Side-chain swaps in an antibody Fv against a DNA circularization protein

The target is a DNA circularization N-terminal domain-containing protein from Faecousia, possibly just one domain of it. All structures and binding outcomes here are computed, and none comes from an assay.

Target: MQFRNFTWPNEPSSLRVTSRRRTALLEEPGGGWTLQDLGTAARTVTGEGVFFGETAYESLRTLEALLAQGGAGALTLPHVGTLQAVLTELEGEQEPRENFVRYRFTFVEAA

Starting Fv: VH: EVKLVESGGGLVKPGGSLKLSCTASGITLSRTYMSWVRQIPEKRLEWVASIGLFSGPYYPDSVKGRFTISRDNVRNILYLQMSSLRSEDTALYYCARLNAVSYWGQGTLVTVSS VL: DIVMTQAAFSNPVTLGTSASISCRSTKSLLDDDGYNNLYWYLQKPGQSPQLLIYQASIRASGVPDRFSSSGSGTDFTLRISRVEAEDVGVYYCAQFLDALITFGGGTKLEIK

Here is the predicted structure of the unmutated complex.
Amino acid sequence: MQFRNFTWPNEPSSLRVTSRRRTALLEEPGGGWTLQDLGTAARTVTGEGVFFGETAYESLRTLEALLAQGGAGALTLPHVGTLQAVLTELEGEQEPRENFVRYRFTFVEAA
Amino acid sequence: EVKLVESGGGLVKPGGSLKLSCTASGITLSRTYMSWVRQIPEKRLEWVASIGLFSGPYYPDSVKGRFTISRDNVRNILYLQMSSLRSEDTALYYCARLNAVSYWGQGTLVTVSS
Amino acid sequence: DIVMTQAAFSNPVTLGTSASISCRSTKSLLDDDGYNNLYWYLQKPGQSPQLLIYQASIRASGVPDRFSSSGSGTDFTLRISRVEAEDVGVYYCAQFLDALITFGGGTKLEIK
């Protein structure tokens, strides 16, 4: 898994891609309905995992710098390919003495 | 729905102090990069502070040493502690998430005059 | 610090015609991945700023396609085709290349 120039040192323990279409349901005066397909919605990619070892803290700091930058970039996912996405949320928890960082992230597909 | 509500603005004398608050809902401040931006009446926007998860805080030279951004993660409140206030600090202060996913509060007015 | 420069006023435009707003930075905003870290905001009268364009070319959600942006490095232009009365306000450019954010002085869109 890669975002911009950052490559995950180990894969996330879970990764969820949510794909949706925008739709509108129009109810008709005489009964019944019409479903309008308004096109694809932005995909959301959520994931969690652990960074560990000597570089665990540096990996989390790199993701935070990308969160602070706040723009779109190339997100490459295993078995899905590459999409343009924005890192919108990052959560990190570390134990200072263990070289062990739990993380969660949210990406939203850019237009 | 994301909502940012600033409070704590008011009238203060030069050299005084004031603490601004931003109460957030629909967004978790401990998971996002947050900023304070001020707008001098009828003039431009000026960024004054940012805070992230582990990095920062960051300030421009105009306020460095006088302003302190902080966060209460339990209550989901962003703060701006201002000290040694000057007349040029008179502005409407916004709590904001900037960049590609952008949210702004309505601002709280700080007036510094004798 | 990266200084962002805008003219205080646009050339006045007639409703339904095009407007252009320029922004210049003292340093290239192009990052190592080839993205320009230039953002455009609109502040309508009595409102908070709203994001129009990010990374010099991508429209924010809900922004009409009559708004577009061009330029790279240090020189950027926001274009508004078919100007509407609701487009009145002040347009700010901002740079987000690093942690130290700077805004331009703002350009007021004037309608004849």
């Amino acid at each position: 898994m890669q975002f911009r120039n950052f490559t995950w040192p180990n894969e996330p323990s879970s990764l969820r891609v949510t794909s949706r279409r925008r739709t509108a349901l129009l109810e008709e005066p005489g009964g019944g309905w019409t479903l309008q397909d308004l096109g694809t919605a932005a995909r959301t990619v959520t994931g969690e995992g652990v960074f560990f070892g000597e570089t665990a803290y540096e990996s989390l700091r790199t993701l935070e710098a990308l969160l602070a930058q706040g723009g779109a970039g190339a997100l490459t996912l295993p078995h899905v390919g590459t999409l343009q996405a924005v890192l919108t949320e990052l959560e990190g928890e570390q134990e200072p003495r263990e070289n062990f960082v739990r993380y969660r992230f949210t990406f939203v597909e850019a237009a | 729905e994301v909502k940012l509500v600033e409070s704590g603005g008011g009238l203060v004398k030069p050299g005084g102090s004031l603490k601004l608050s931003c109460t957030a809902s629909g967004i978790t401040l401990s998971r996002t990069y947050m900023s304070w931006v001020r707008q001098i009446p009828e003039k431009r926007l000026e960024w004054v502070a940012s805070i992230g998860l582990f990095s920062g805080p960051y300030y421009p030279d105009s306020v460095k040493g006088r302003f302190t951004i902080s966060r209460d993660n339990v209550r989901n409140i962003l703060y701006l502690q201002m000290s040694s206030l000057r007349s040029e600090d008179t502005a409407l202060y916004y709590c904001a998430r900037l960049n590609a996913v952008s949210y702004w509060g309505q601002g709280t007015l700080v007036t510094v005059s004798s | 610090d990266i200084v962002m420069t805008q003219a205080a006023f646009s050339n006045p435009v007639t409703l339904g015609t095009s407007a252009s707003i320029s922004c210049r930075s003292t340093k290239s905003l192009l990052d190592d991945d080839g993205y320009n870290n230039l953002y455009w905001y609109l502040q309508k009268p009595g409102q908070s700023p709203q994001l129009l364009i990010y990374q010099a070319s991508i429209r924010a959600s809900g922004v009409p396609d009559r708004f577009s942006s061009s330029g790279s490095g240090t020189d950027f232009t926001l274009r508004i085709s078919r100007v509407e009365a609701e487009d009145v306000g002040v347009y700010y450019c901002a740079q987000f290349l690093d942690a130290l954010i700077t805004f331009g002085g703002g350009t007021k869109l004037e309608i004849k």

Numbering runs sequentially along each chain. Antibody residues are marked VH or VL, and all others belong to the target. The site spans a helix carrying E64 and A68, the G70–A72 loop, a strand running through T88 and E91, and R4 and N5 near the N-terminus. Each variant is compared with the parent, the best design so far.

1. With VL D32T (CDR-L1) and VL Q55T (CDR-L2) in place, predicted binding is weaker than the parent's. VL D32 only grazes N5, whereas VL Q55 lies against G71 and A72 and hydrogen-bonds to the A72 backbone. Threonine may be too short for that bond, but the variant has no reliable pose to check. The parent stays.

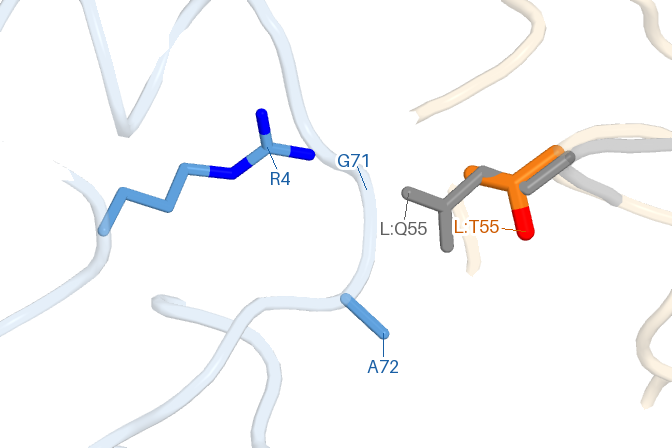
VL Q55T laid onto the parent's pose near R4, G71 and A72, with the old side chain gray, the new one orange and target residues blue. These views use one predicted model apiece and draw its polar contacts as dashes; the text goes by what most predictions agree on, which may be fewer bonds.

2. When VH L53H (CDR-H2), VL Y54Q (framework) and VL Q55E are applied, contact with the target should weaken. VH L53 rests against E64, L90 and E91, and VL Y54 skims A72. Histidine is more polar than leucine, and glutamate cannot donate glutamine's hydrogen bond to A72. Either could matter, but the pose is uncertain. None is kept.

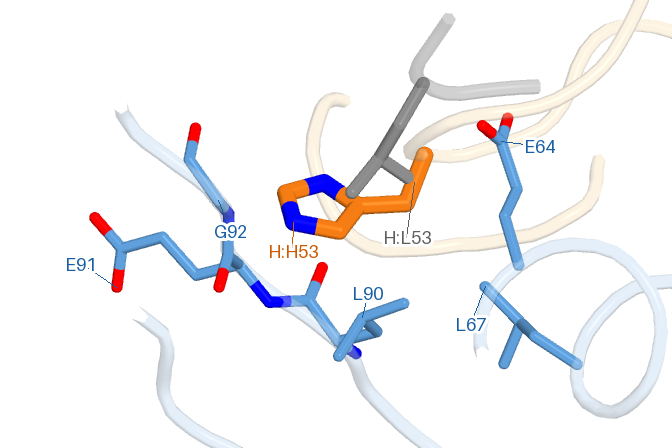
VH L53H laid onto the parent's pose near E64, L67 and L90–G92.

3. With VL Y39W (CDR-L1), the modelled complex seems more tightly bound. Tyrosine only brushes Q69–G71, while tryptophan settles against G70 and G71. Glycines leave the backbone exposed, which probably suits a broad, flat ring. VH T32 gains a hydrogen bond to the T88 backbone as VH R97 loses its own, and VH N99 loses its bonds to A68 and Q69. This variant becomes the parent.

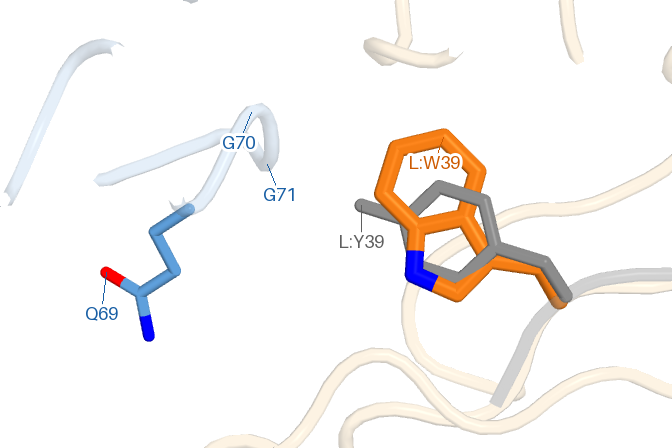
VL Y39W beside Q69, G70 and G71.

4. If I had to sum up the prediction for VL Y54K, it would be far worse. The tyrosine lightly touches A72, V86 and A110, and the lysine variant cannot be placed with confidence. Such slight contacts explain little, though a charge may be unwelcome beside these nonpolar residues. The swap is dropped.

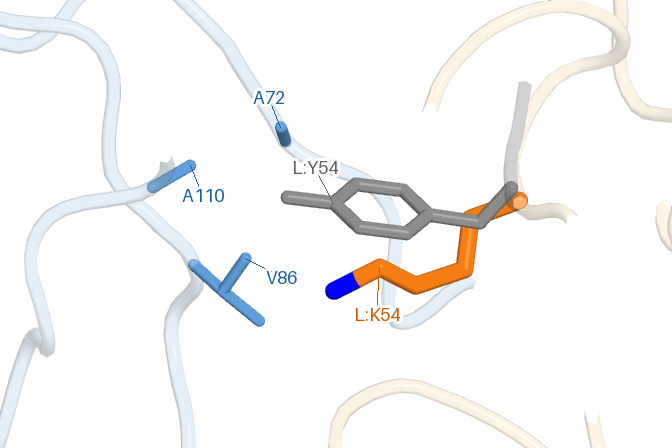
VL Y54K near A72, V86 and A110.

5. With VH A100W (CDR-H3) in place, predicted binding is much weaker than the parent's. The alanine sits against V86 and makes a backbone-to-backbone hydrogen bond with G70. An approach that close probably leaves no room for tryptophan, and no dependable pose emerges. Alanine stays.

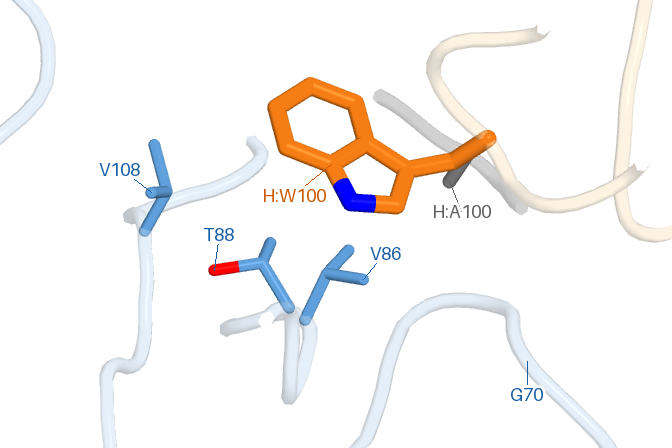
VH A100W near G70, V86, T88 and V108.

6. When VH Y33E (CDR-H1), VH L53Y and VH S55G (both CDR-H2) are applied, contact should weaken sharply. In the parent, VH Y33 covers L67 and A68, VH L53 meets L90 and E91, and VH S55 hydrogen-bonds to E64. The swaps bring charge to a nonpolar patch, add bulk and remove a hydroxyl. With the pose unresolved, their effects cannot be separated. All are discarded.

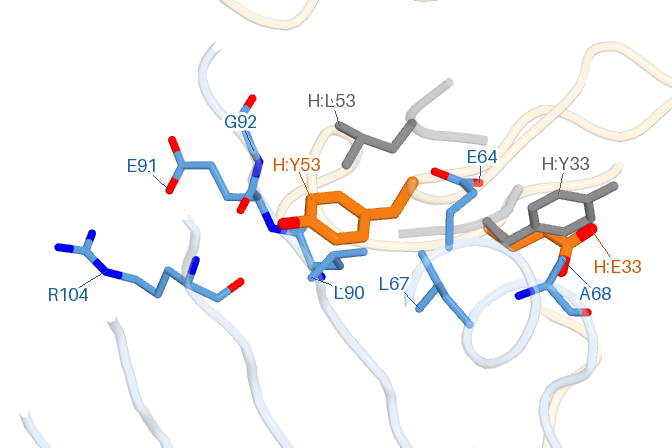
VH L53Y and VH Y33E laid onto the parent's pose near E64, L67, A68, L90–G92 and R104.

7. With VH R31Y (CDR-H1), VL D31M (CDR-L1) and VL Y54N, the modelled complex seems far more loosely bound. VH R31 forms a salt bridge with E91, despite the like charge of R104 nearby, and VL D31 forms one with R4. Neutral replacements can make neither, which plausibly matters more than the faint contacts of VL Y54. No trustworthy pose is found, and the parent stands.

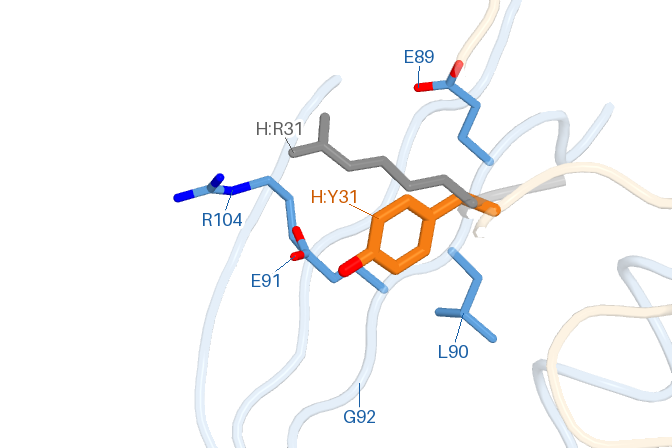
VH R31Y laid onto the parent's pose near E89–G92 and R104.

8. In a word, the prediction for VH R97F (CDR-H3) with VL D33E (CDR-L1) is better. Arginine hardly reaches T88 in this parent, whereas phenylalanine lies against it. The longer glutamate keeps the R4 salt bridge, leans on N5 and hydrogen-bonds to its backbone. VH N99 gains a bond to the L87 backbone, while VH T32 loses its T88 bond and VL W39 slips off G71. Either swap could drive the gain, and both are carried forward.

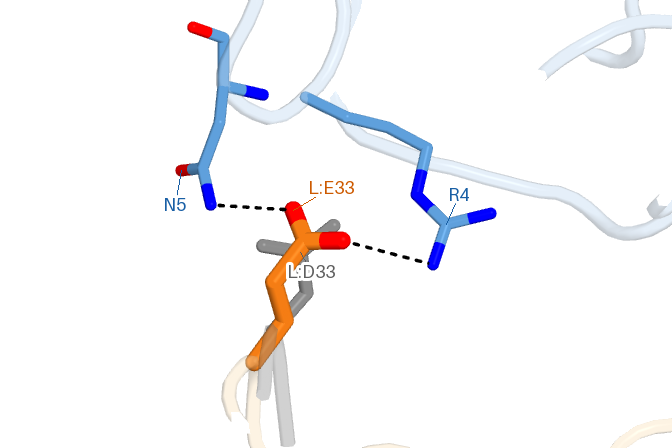
VL D33E beside R4 and N5.

9. With VH T32S (CDR-H1), VH S55T and VL W39Y in place, predicted binding is far weaker than the parent's. VH T32 is only marginally in contact, VH S55 hydrogen-bonds to E64, and VL W39 rests on G70. Giving up the larger ring probably costs something, and threonine's methyl might disturb the E64 bonding, but the pose is too uncertain to tell. The parent is retained.

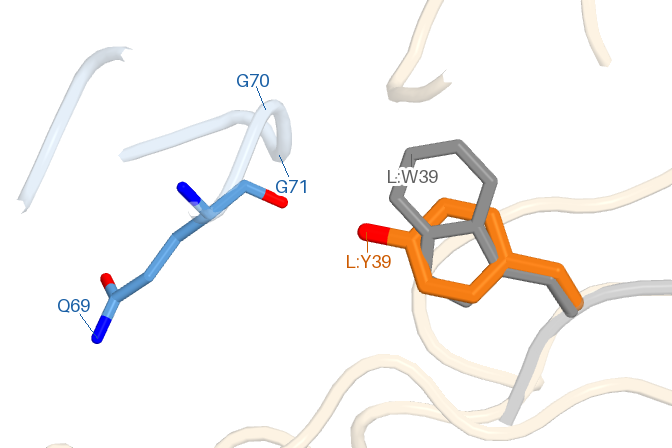
VL W39Y laid onto the parent's pose near Q69, G70 and G71.

10. When VH F97Q and VL W39Y are applied, contact should weaken greatly. The parent holds VH F97 against T88 and VL W39 against G70, while the variant has no convincing pose. Ring packing may matter at both spots, although the starting design has a defined pose with neither residue. Both swaps are rejected.

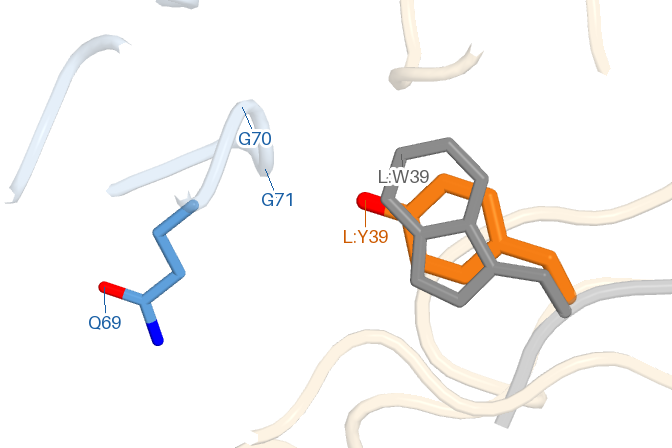
VL W39Y near Q69, G70 and G71.

11. With VH R31N, the modelled complex seems more loosely bound. Asparagine still lies along E89–E91 and keeps the backbone hydrogen bond to L90, but the E91 salt bridge disappears. VH F54 also trades contact with G92 for R61. Since the local packing survives, the missing charge is the likeliest cause. Arginine stays.

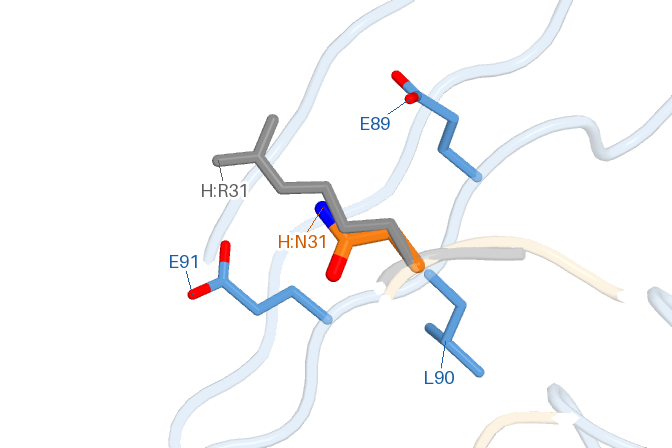
VH R31N beside E89, L90 and E91.

12. Summed up briefly, VH N99H (CDR-H3) is predicted to be much worse. The asparagine tucks against G70 and hydrogen-bonds to the L87 backbone. A bulkier imidazole may not fit or aim that bond properly, though no firm pose confirms this. The parent is unchanged.

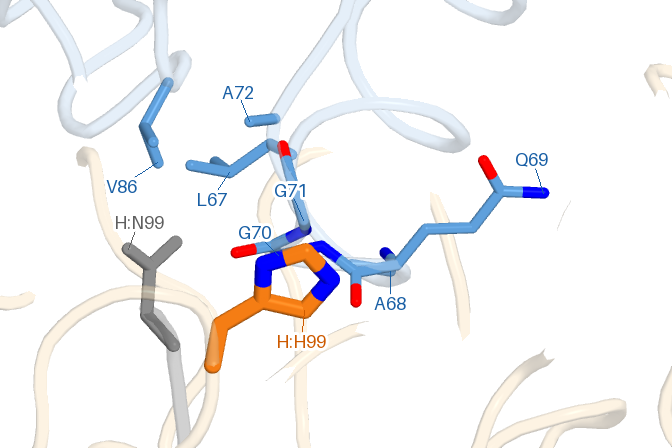
VH N99H laid onto the parent's pose near L67–A72 and V86.

13. With VH S30N (CDR-H1), VH R31D and VH V101I (CDR-H3) in place, predicted binding falls far below the parent's. VH S30 just brushes L90, and VH V101 sits against T88 and V108. Aspartate at VH 31 would replace attraction to E91 with repulsion, though isoleucine might also crowd its neighbors. The pose is unreliable, and nothing is kept.

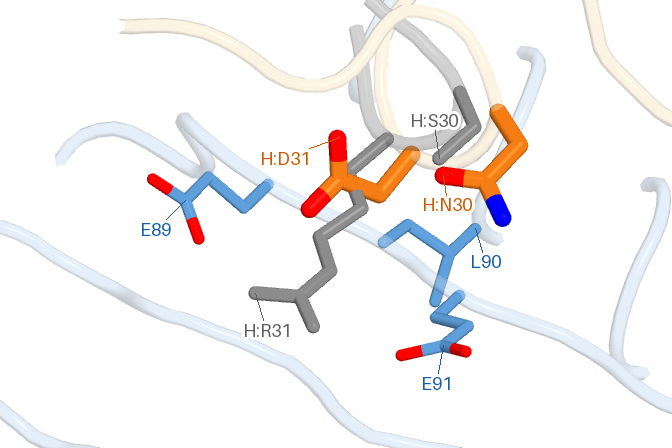
VH R31D and VH S30N near E89, L90 and E91.

14. When VH Y33Q and VH A100L are applied, contact should weaken severely. Glutamine removes the ring over L67 and A68, and leucine adds bulk where alanine fits against G70 and V86. Crowding would agree with the VH A100W result, but this variant isolates neither swap and yields no credible pose. The parent stays.

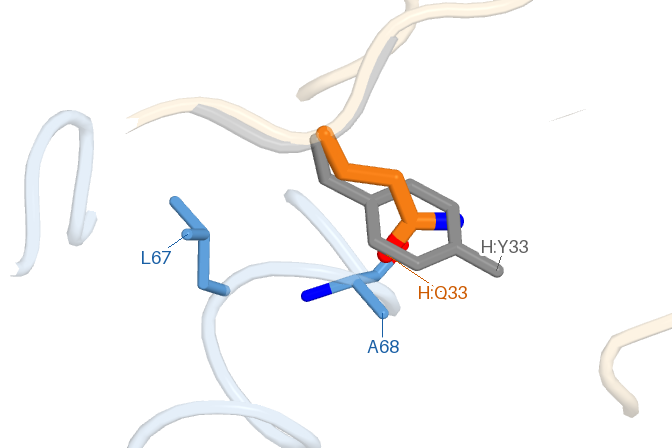
VH Y33Q laid onto the parent's pose near L67 and A68.

15. With VL Y54L, VL F96H and VL A99I (the latter two in CDR-L3), the modelled complex seems more tightly bound. At VL 54, tyrosine now rests on A72, and leucine meets G71 instead. VL 96 only grazes Q69 before and after, and VL 99 has no lasting target contact. VL W39 regains G71, and VH L53 picks up L67. Snugger packing may explain the gain, but no swap can be credited alone. All are kept.

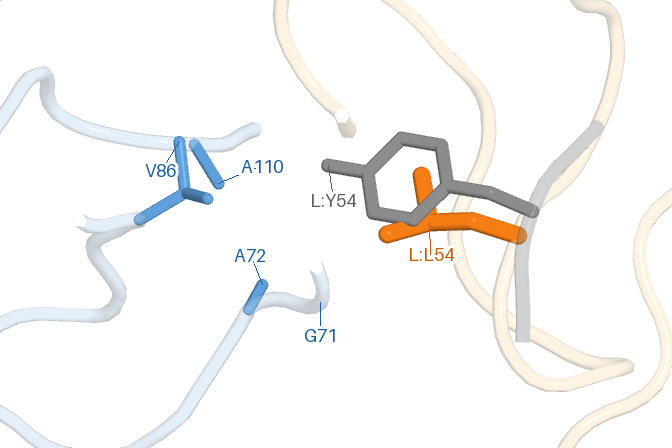
VL Y54L near G71, A72, V86 and A110.

Variant 15 is the best design overall, with a confidently modelled interface and far better predicted binding than the start. It carries VH R97F and VL D33E, Y39W, Y54L, F96H and A99I.

Final Fv: VH: EVKLVESGGGLVKPGGSLKLSCTASGITLSRTYMSWVRQIPEKRLEWVASIGLFSGPYYPDSVKGRFTISRDNVRNILYLQMSSLRSEDTALYYCAFLNAVSYWGQGTLVTVSS VL: DIVMTQAAFSNPVTLGTSASISCRSTKSLLDDEGYNNLWWYLQKPGQSPQLLILQASIRASGVPDRFSSSGSGTDFTLRISRVEAEDVGVYYCAQHLDILITFGGGTKLEIK

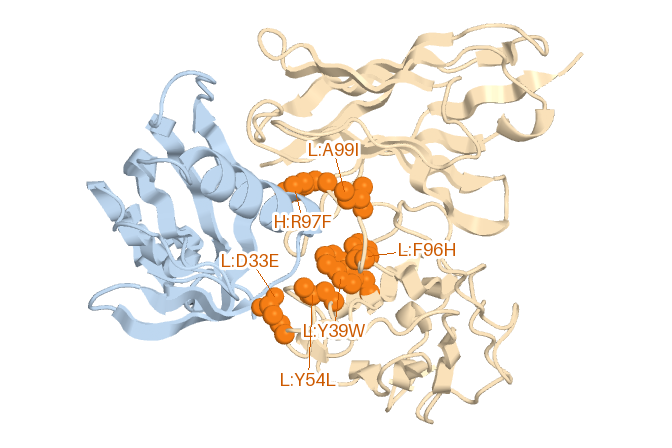
The final complex, with the target pale blue, the Fv pale orange and side chains that differ from the start as orange spheres.

The predictions favor complementary charges at the edges of this site: arginine at VH 31 for E91, and acids at VL 31 and VL 33 for R4. Between them, they favor tryptophan at VL 39 over G70 and G71, small alanine at VH 100, and asparagine at VH 99 bonding to the L87 backbone.

With less direct evidence, they also favor phenylalanine at VH 97 on T88 and leucine at VL 54 beside glutamine at VL 55. Along the helix, the best design retains VH Y33, L53 and F54 for packing and VH S55 for bonding to E64. The changes to avoid, on these predictions, are losing the positive charge at VH 31, enlarging VH 99 or VH 100, placing lysine at VL 54, and returning VL 39 to tyrosine.